Scientist: The target is Cas2, a CRISPR-associated endoribonuclease from Deinococcus. The site spans helices and neighbouring loops, and the binder is an antibody Fv.

Target sequence: MTGRREVVVAFDTPSDRRRRRFTRLVSRYGVRVQRSVFLLSGSAAELRGVWAELERVVDPAVDLLLMTAVVPGAWWQAGAVRALDVPLVAAF

Starting binder: VH: QVQLVQSGAEVKKPGASVKVSCKASGYTFTDYIINWVRQATGQGLEWMGWMKLNTGSRGYAQKFQGRVTMTRNTSISTAYMELSSLRSEDTAVYYCAREPYDDDDSDDEGMNVWGQGTTVTVSS VL: QSVLTQPPSVSAAPGQKVTISCSGSSSNIGRHEVYWYQQLPGTAPKLLIYSDSNRPSGIPDRFSGSKSGTSATLGITGLQTGDEADYYCGTPELSSGYSFVFGGGTKLTVL

Folding the sequences together gives this model.
Amino acid sequence: MTGRREVVVAFDTPSDRRRRRFTRLVSRYGVRVQRSVFLLSGSAAELRGVWAELERVVDPAVDLLLMTAVVPGAWWQAGAVRALDVPLVAAF
Amino acid sequence: QVQLVQSGAEVKKPGASVKVSCKASGYTFTDYIINWVRQATGQGLEWMGWMKLNTGSRGYAQKFQGRVTMTRNTSISTAYMELSSLRSEDTAVYYCAREPYDDDDSDDEGMNVWGQGTTVTVSS
Amino acid sequence: QSVLTQPPSVSAAPGQKVTISCSGSSSNIGRHEVYWYQQLPGTAPKLLIYSDSNRPSGIPDRFSGSKSGTSATLGITGLQTGDEADYYCGTPELSSGYSFVFGGGTKLTVL
Repeated sequence: MTGRREVVVAFDTPSDRRRRRFTRLVSRYGVRVQRSVFLLSGSAAELRGVWAELERVVDPAVDLLLMTAVVPGAWWQAGAVRALDVPLVAAF
Repeated sequence: QVQLVQSGAEVKKPGASVKVSCKASGYTFTDYIINWVRQATGQGLEWMGWMKLNTGSRGYAQKFQGRVTMTRNTSISTAYMELSSLRSEDTAVYYCAREPYDDDDSDDEGMNVWGQGTTVTVSS
Repeated sequence: QSVLTQPPSVSAAPGQKVTISCSGSSSNIGRHEVYWYQQLPGTAPKLLIYSDSNRPSGIPDRFSGSKSGTSATLGITGLQTGDEADYYCGTPELSSGYSFVFGGGTKLTVL
């Protein structure tokens, strides 16, 4: 049984098309928390799959792409974005 | 017009290699990914791999890893697929198909334009 | 065997409706977009449906796609003799890096 994990995905790209593809891919597993920053939740296998799709899209010469685990309940957020619309996992 | 034109039919002996070309016209070649797909006579479609045409980054289906090589020459808008150590089971029609990647089009259509196919026959 | 399961054949009379099913798993159809391809006899495949239900320009609205859970369905209404073809579903498969998988194909006969 695979436990669920939370990760933050951030990307920076000059391409409108690649930005839309990144956004579509990550939105399957999570929600936007800032412009080009998403909080995802999934099994380890699901998140590896998301990374494989993102890596296929990325242009390594000009894009930036980051995926990193987060400690549940250990982030701070302020402003108008409603991150609470994504169910929080108590343990990551 | 947008099109992909592939090289002509090939007859090969077992153990040989074949290199199929796929020349693009009517669009910006490097804005796309090329996929390669084959189809044995009377059989279904089998995906072989992909290549980003701007960077040359590529990935192969596990079944073909070690036997397939995908390349391109951007100056003549042409992609290539080479399959080595041919066997009779490799007898098939080989297709290239483009996939949107780095243009400003709004949709991810997947393999939206296909070449006409290249028949490769492997016989003793 | 194909990762995605389609019926080998379907048939119907001109003017009628058919559906073609495509069954997969949570690692493909359940998480990824489904594509449908039409292959007329002797020709290359042509994109018919992308992103589960979208039609490319030039595809008439009598072709429709839908997805529920790990299954997808292609619907064709107002059948014409020119619709006689093989139909394939396809979707990404990520079990060992990126790949793309097709269903085994469905031969549509218009009688």

Colleague: All structures and binding effects here are a model's predictions, presumably reasonable but unmeasured. HC and LC mark the binder's heavy and light chains, each numbered sequentially; unprefixed residues belong to Cas2.

Scientist: Does HC p.Tyr101Phe/LC p.Arg31Leu enhance binding?

Colleague: No, predicted binding falls. HC Tyr101 hydrogen-bonds to the Val57 and Val58 backbone, and LC Arg31 forms a salt bridge with Glu46. Both polar groups go, but without a reliable pose I cannot apportion blame.

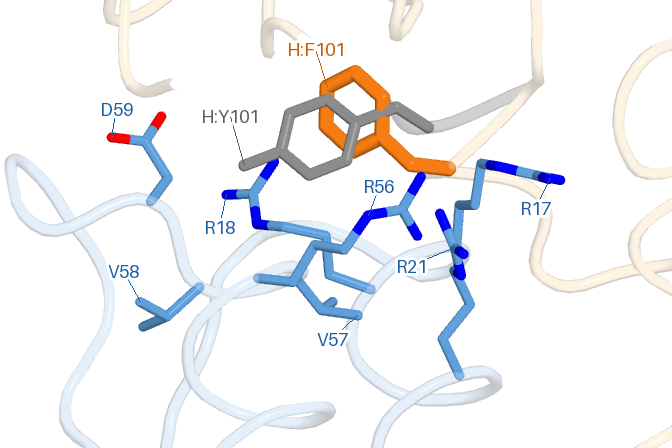
HC p.Tyr101Phe overlaid near Val57 and Val58, with the old side chain gray, the new orange and target residues blue. In every panel, a dashed line is a polar contact in that particular model; only those that persist from model to model count as bonds in the text.

Scientist: Would HC p.Ile33Pro/p.Glu99Lys be preferred over the starting design?

Colleague: No, the start is predicted to bind better. HC Ile33 rests against Arg56, while HC Glu99 pairs with Arg21 and Arg56. No clear pose emerges, but lysine would plausibly repel those arginines.

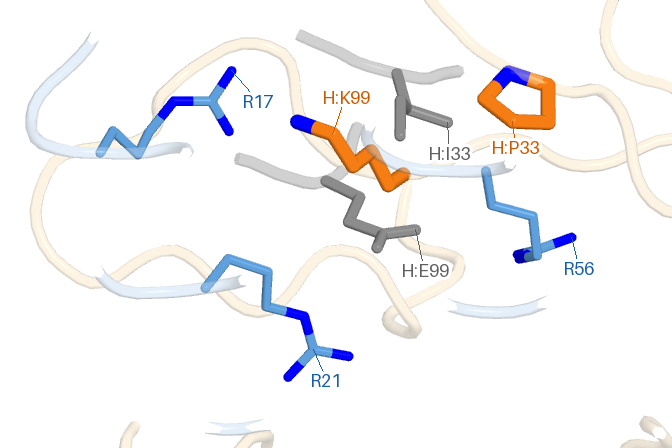
HC p.Ile33Pro/p.Glu99Lys with Arg17, Arg21 and Arg56.

Scientist: Explain what HC p.Asn54Val/LC p.Arg31Leu does.

Colleague: It impairs modelled binding and leaves the placement uncertain. HC Asn54 only grazes Asp59, whereas LC Arg31 contacts Tyr29 and Glu46. Losing the Glu46 salt bridge is again a suspect, though not isolated.

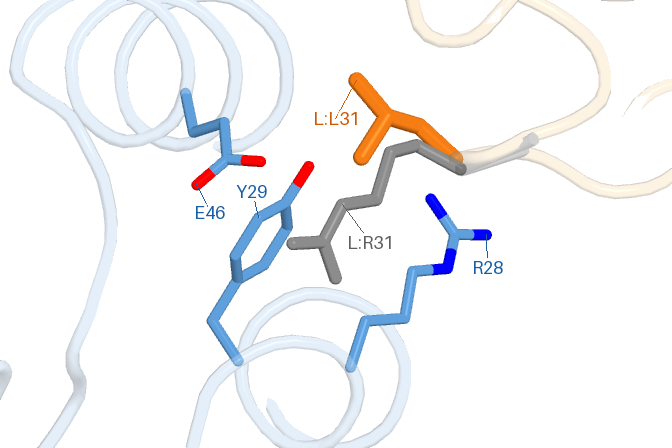
LC p.Arg31Leu overlaid near Tyr29 and Glu46.

Scientist: Does HC p.Asp102Gln/p.Asp108Gln improve binding?

Colleague: No, computed binding drops, with no dependable pose. In CDR-H3, HC Asp102 pairs with Arg18, and HC Asp108 with Arg17 and Arg24. Neutralizing both at once may weaken attraction to this basic patch.

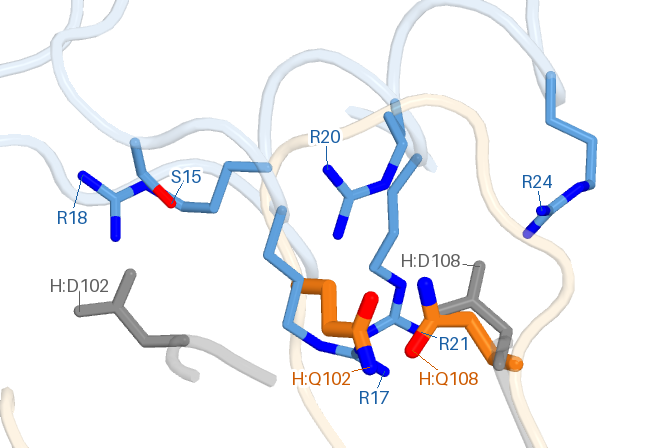
HC p.Asp102Gln/p.Asp108Gln overlaid near Arg17, Arg18 and Arg24.

Scientist: Would HC p.Lys52Met/p.Asp103Trp be preferred?

Colleague: No, the prediction favors the start. HC Lys52 donates hydrogen bonds to the Arg56 and Val58 backbone, which methionine's side chain cannot do. HC Asp103 merely brushes Arg17; where the bulky tryptophan goes is unresolved.

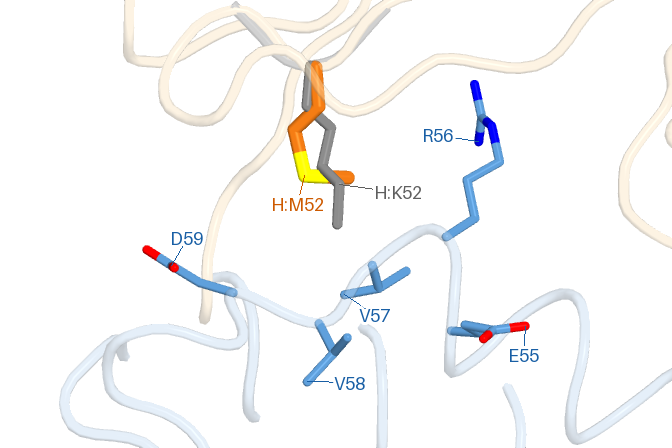
HC p.Lys52Met overlaid near Arg56 and Val58.

Scientist: What does LC p.Arg31Asn/p.Tyr98Phe do to binding?

Colleague: It weakens predicted binding. Asparagine cannot keep the salt bridge to Glu46. LC Tyr98 lies against Glu53 and Arg56, charged neighbours that may suit its hydroxyl, although the variant's own contacts are uncertain.

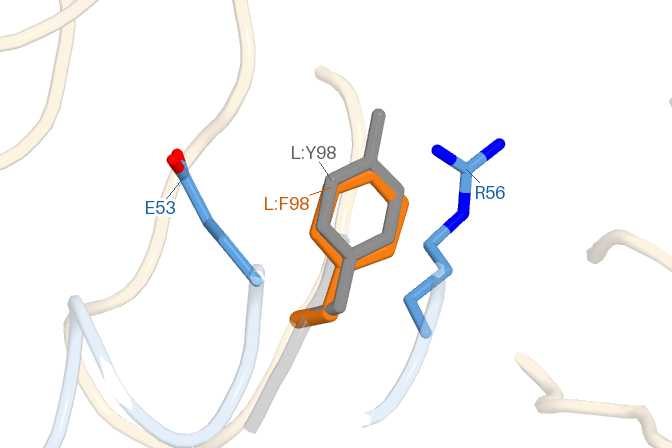
LC p.Tyr98Phe overlaid near Glu53 and Arg56.

Scientist: Does HC p.Asp102Ile/LC p.Tyr98Phe enhance binding?

Colleague: No, it is expected to reduce it. Isoleucine gives up the Arg18 salt bridge, and phenylalanine again removes the hydroxyl from the ring beside Arg56. With no settled pose, either could matter.

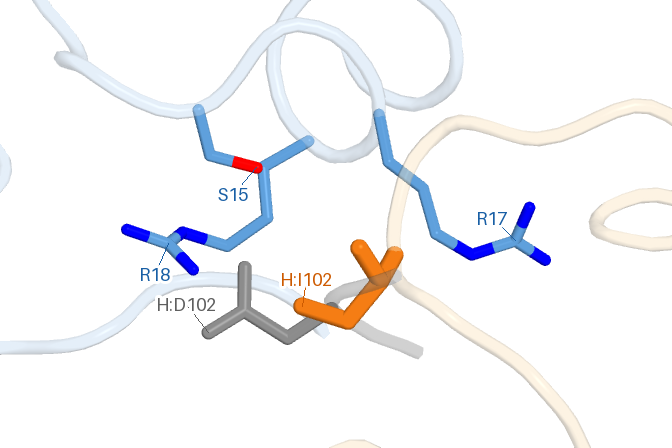
HC p.Asp102Ile overlaid near Ser15, Arg17 and Arg18.

Scientist: Would LC p.Arg31Tyr/p.Leu94Ile engage Cas2 better?

Colleague: No, the start binds better in the model, which cannot place this variant reliably. Tyrosine offers Glu46 no positive charge. LC Leu94 sits against Gly49, where isoleucine's earlier branching may fit less comfortably.

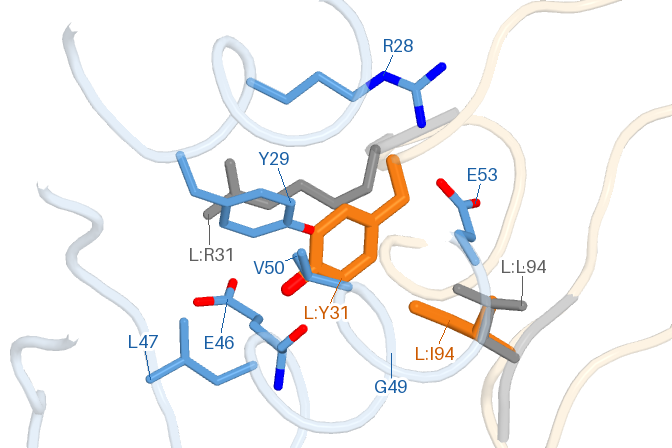
LC p.Arg31Tyr/p.Leu94Ile overlaid near Tyr29, Glu46 and Gly49.

Scientist: Explain what HC p.Asp103Lys/p.Glu109Tyr does.

Colleague: It enhances predicted binding and becomes the current lead. HC Glu109 has no stable contact, but its replacement lies against Arg17 and hydrogen-bonds to it. Aromatic rings suit arginine's flat charged group, which may explain the gain, although the substitutions are not separated. HC Lys103 finds no lasting partner, where aspartate grazed Arg17.

Elsewhere, HC Ser57 gains a hydrogen bond to Glu55, and HC Asp102 trades Arg18 for Arg17. HC Glu99 loses its Arg21 salt bridge, and HC Tyr101 its bond to Val58.

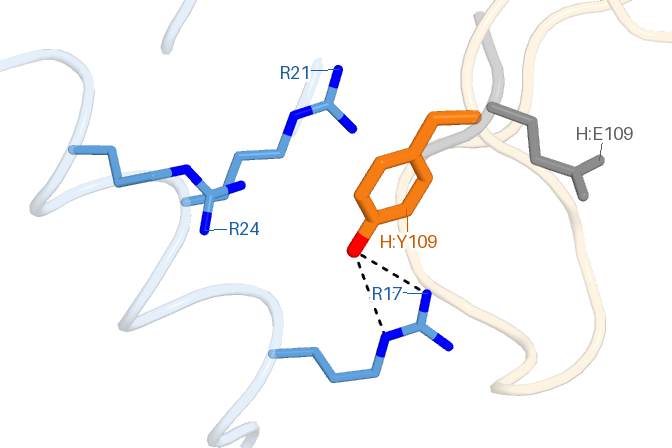
HC p.Glu109Tyr near Arg17, Arg21 and Arg24, with the old binder overlaid on the new pose.

Scientist: Does HC p.Asp102Gly/LC p.Glu33Asp improve on the current lead?

Colleague: No, predicted binding falls sharply, without a trustworthy pose. Glycine removes salt bridges to Arg17 and Arg21, while shortening LC Glu33 may put Arg24 out of reach. This pair alone cannot show which matters.

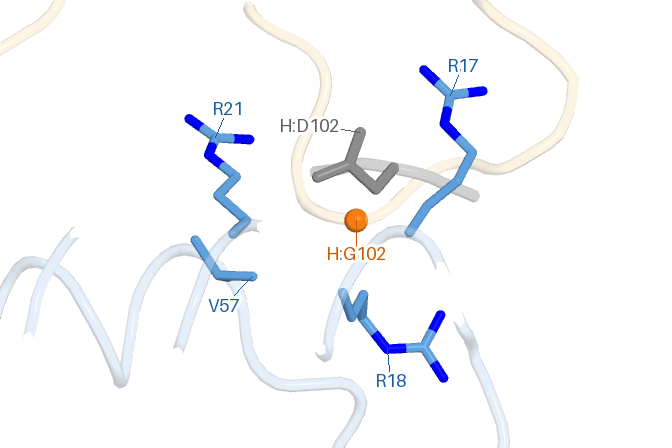
HC p.Asp102Gly overlaid near Arg17, Arg18 and Arg21.

Scientist: Would HC p.Lys52Asn/p.Asn54Val be preferred?

Colleague: No, the current lead is predicted to bind far better. In CDR-H2, HC Lys52 bonds to the backbone of Glu55, Arg56 and Val58, and HC Asn54 touches Pro60. The new arrangement is unclear, but asparagine is probably too short to replace that lysine.

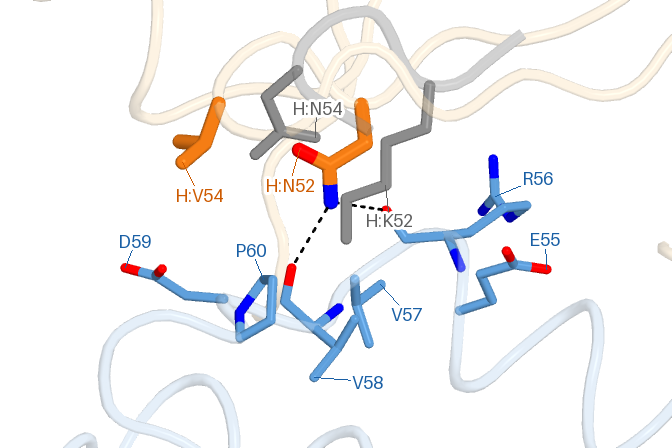
HC p.Lys52Asn/p.Asn54Val with the stretch from Glu55 to Pro60.

Scientist: What does HC p.Asp104Pro/LC p.Leu94Asn do?

Colleague: It impairs computed binding, and the pose changes. LC Leu94 nestles against Tyr29, Gly49 and Val50; asparagine instead bonds to the Gly30 backbone and touches Val31. That suggests the original patch prefers a nonpolar partner. The proline merely swaps a glancing contact with Arg17 for one with Arg21.

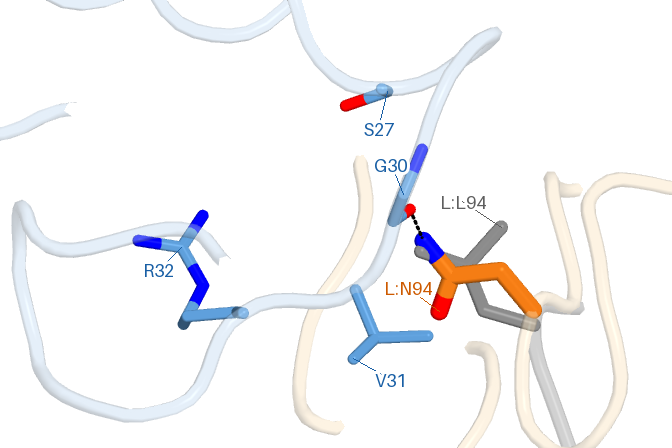
LC p.Leu94Asn near Gly30 and Val31, with the old binder overlaid on the new pose.

Scientist: Does HC p.Asp102Leu/p.Tyr109Glu enhance binding?

Colleague: No, modelled binding is much weaker, with no convincing pose. HC Asp102's salt bridges disappear along with HC Tyr109's ring and hydrogen bond. Taking both partners from Arg17 is a likely cause.

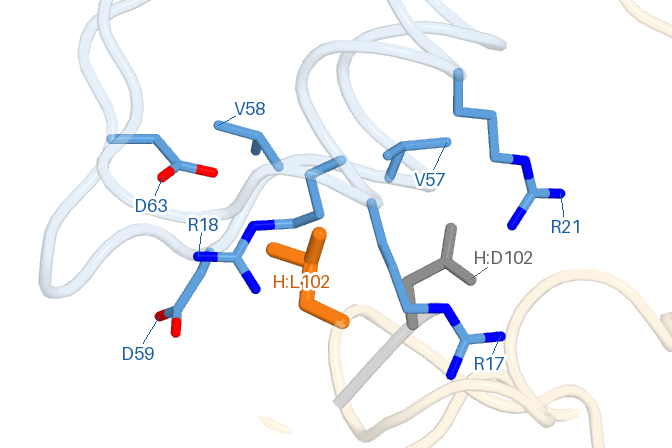
HC p.Asp102Leu overlaid near Arg17, Arg18 and Arg21.

Scientist: Would HC p.Ser57His/p.Asp104Leu be preferred over the current lead?

Colleague: No, it is expected to bind far worse. HC Ser57 hydrogen-bonds to Glu55, whereas HC Asp104 hardly reaches Arg17. Histidine might crowd Glu55, and leucine removes a charge near the basic patch, but the geometry is unresolved.

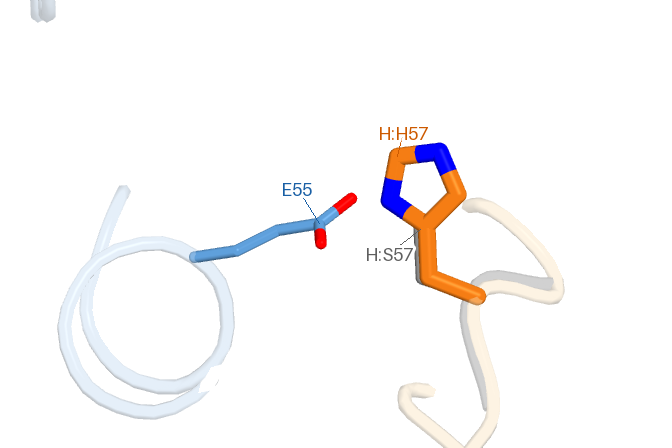
HC p.Ser57His overlaid near Glu55.

Scientist: Explain what HC p.Ser57Gly/LC p.Gly30Glu does.

Colleague: It greatly impairs predicted binding, leaving no clear pose. Glycine lacks the hydroxyl that bonds to Glu55. LC Gly30 has no regular target partner, so contacts do not explain any effect of glutamate there.

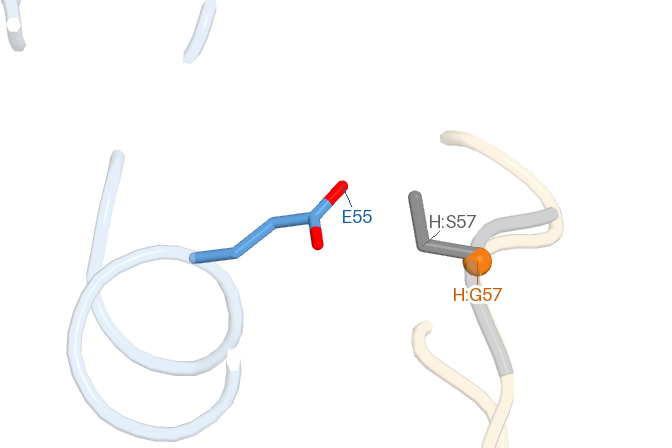
HC p.Ser57Gly overlaid near Glu55.

Scientist: Does HC p.Ile33Asp/LC p.Leu94Phe strengthen binding?

Colleague: No, computed binding drops steeply, and the placement is uncertain. Aspartate could attract Arg56 but sacrifices isoleucine's packing against it. Phenylalanine may be too bulky for leucine's place by Tyr29, Gly49 and Val50.

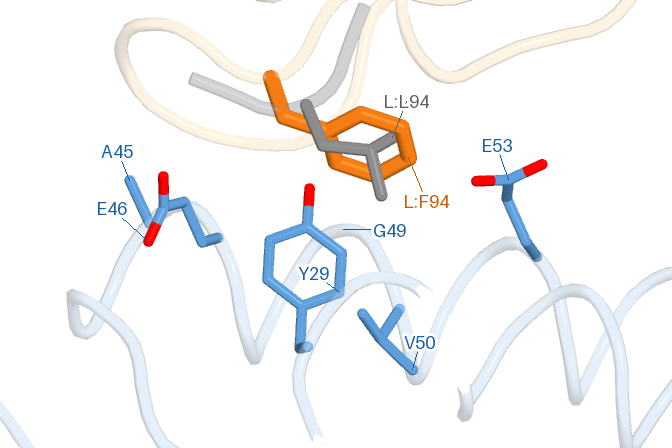
LC p.Leu94Phe with Tyr29, Gly49 and Val50.

Scientist: Would HC p.Tyr101Phe/p.Asp102Gly be preferred?

Colleague: Yes, it is predicted to bind better and becomes the current lead. HC Phe101 keeps the packing against Val57, Val58 and Asp59; tyrosine's hydroxyl is no longer bonding there, so it seems dispensable. HC Gly102 exchanges two salt bridges for a backbone hydrogen bond to Arg18, perhaps through added flexibility. HC Tyr109 and LC Tyr35 gain contacts with Arg21, and LC Glu33 adds packing against Arg24.

Both substitutions also appear in earlier losing variants, so their partners or background evidently matter.

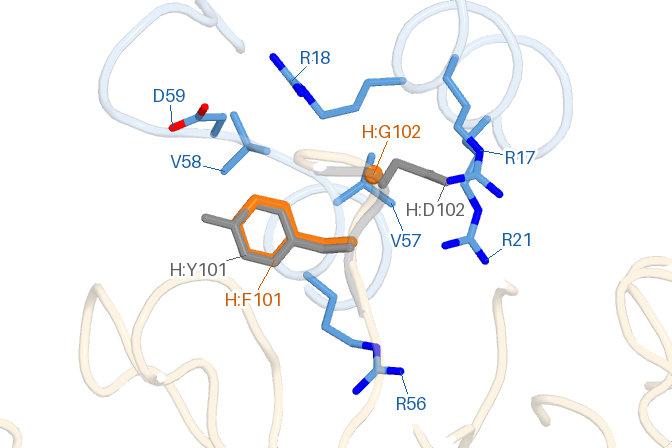
HC p.Tyr101Phe/p.Asp102Gly with Arg18, Val57, Val58 and Asp59.

Scientist: What does HC p.Asp108Pro/LC p.Pro92Leu do?

Colleague: It enhances modelled binding, and both substitutions are kept. LC Leu92 packs against Glu53, which proline only skims. HC position 108 just grazes Arg17 before and after, so any benefit there may come from loop shape. HC Lys103 loses packing against Asp59, while LC Lys67 no longer sits near the like-charged Arg28. Neither substitution earns sole credit.

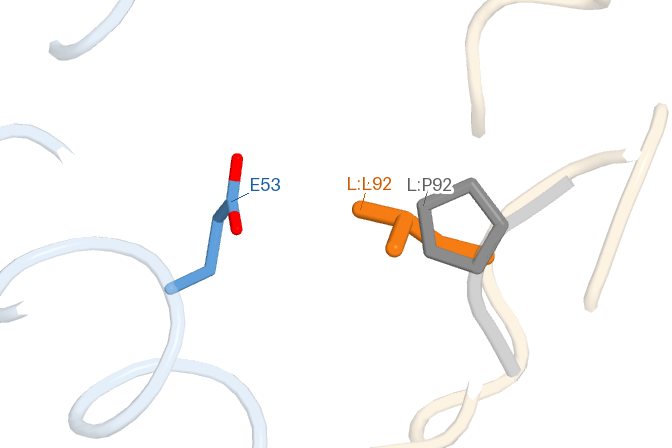
LC p.Pro92Leu with Glu53.

Scientist: Which design is best overall?

Colleague: This one, predicted to bind far better than the start, with a confidently modelled interface. It carries HC p.Tyr101Phe/p.Asp102Gly/p.Asp103Lys/p.Asp108Pro/p.Glu109Tyr and LC p.Pro92Leu.

Final sequence: VH: QVQLVQSGAEVKKPGASVKVSCKASGYTFTDYIINWVRQATGQGLEWMGWMKLNTGSRGYAQKFQGRVTMTRNTSISTAYMELSSLRSEDTAVYYCAREPFGKDDSDPYGMNVWGQGTTVTVSS VL: QSVLTQPPSVSAAPGQKVTISCSGSSSNIGRHEVYWYQQLPGTAPKLLIYSDSNRPSGIPDRFSGSKSGTSATLGITGLQTGDEADYYCGTLELSSGYSFVFGGGTKLTVL

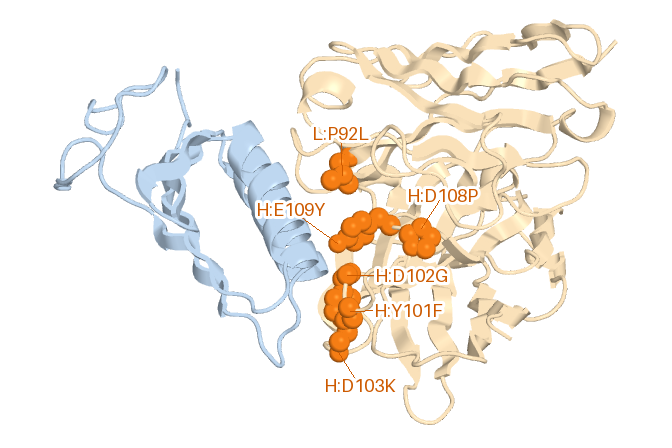
The final complex, with Cas2 pale blue, the binder pale orange and side chains differing from the start as orange spheres.

Scientist: What does this target want from a binder?

Colleague: The predictions favor surrounding Arg56 with packing from HC Ile33, HC Trp50 and LC Tyr98, plus an acid at HC 99. Along Glu55 to Asp59, they favor a long hydrogen-bond donor at HC 52, a small hydroxyl at HC 57 and an aromatic ring at HC 101, with HC Lys103 pairing with Asp59.

The basic patch from Arg17 to Arg24 appears to suit a mixture: tyrosines at HC 109 and LC 35, glutamate at LC 33, and CDR-H3 backbone hydrogen bonds. Not every acid in that loop is needed. Elsewhere, the favored design has LC Arg31 facing Glu46 and leucines packing at LC 92 and 94.

The predictions discourage removing the charge at LC 31 or HC 52, reversing it at HC 99, and replacing HC Ile33, HC Ser57, LC Leu94 or LC Tyr98. Each warning rests on paired substitutions, so it remains tentative for any single position.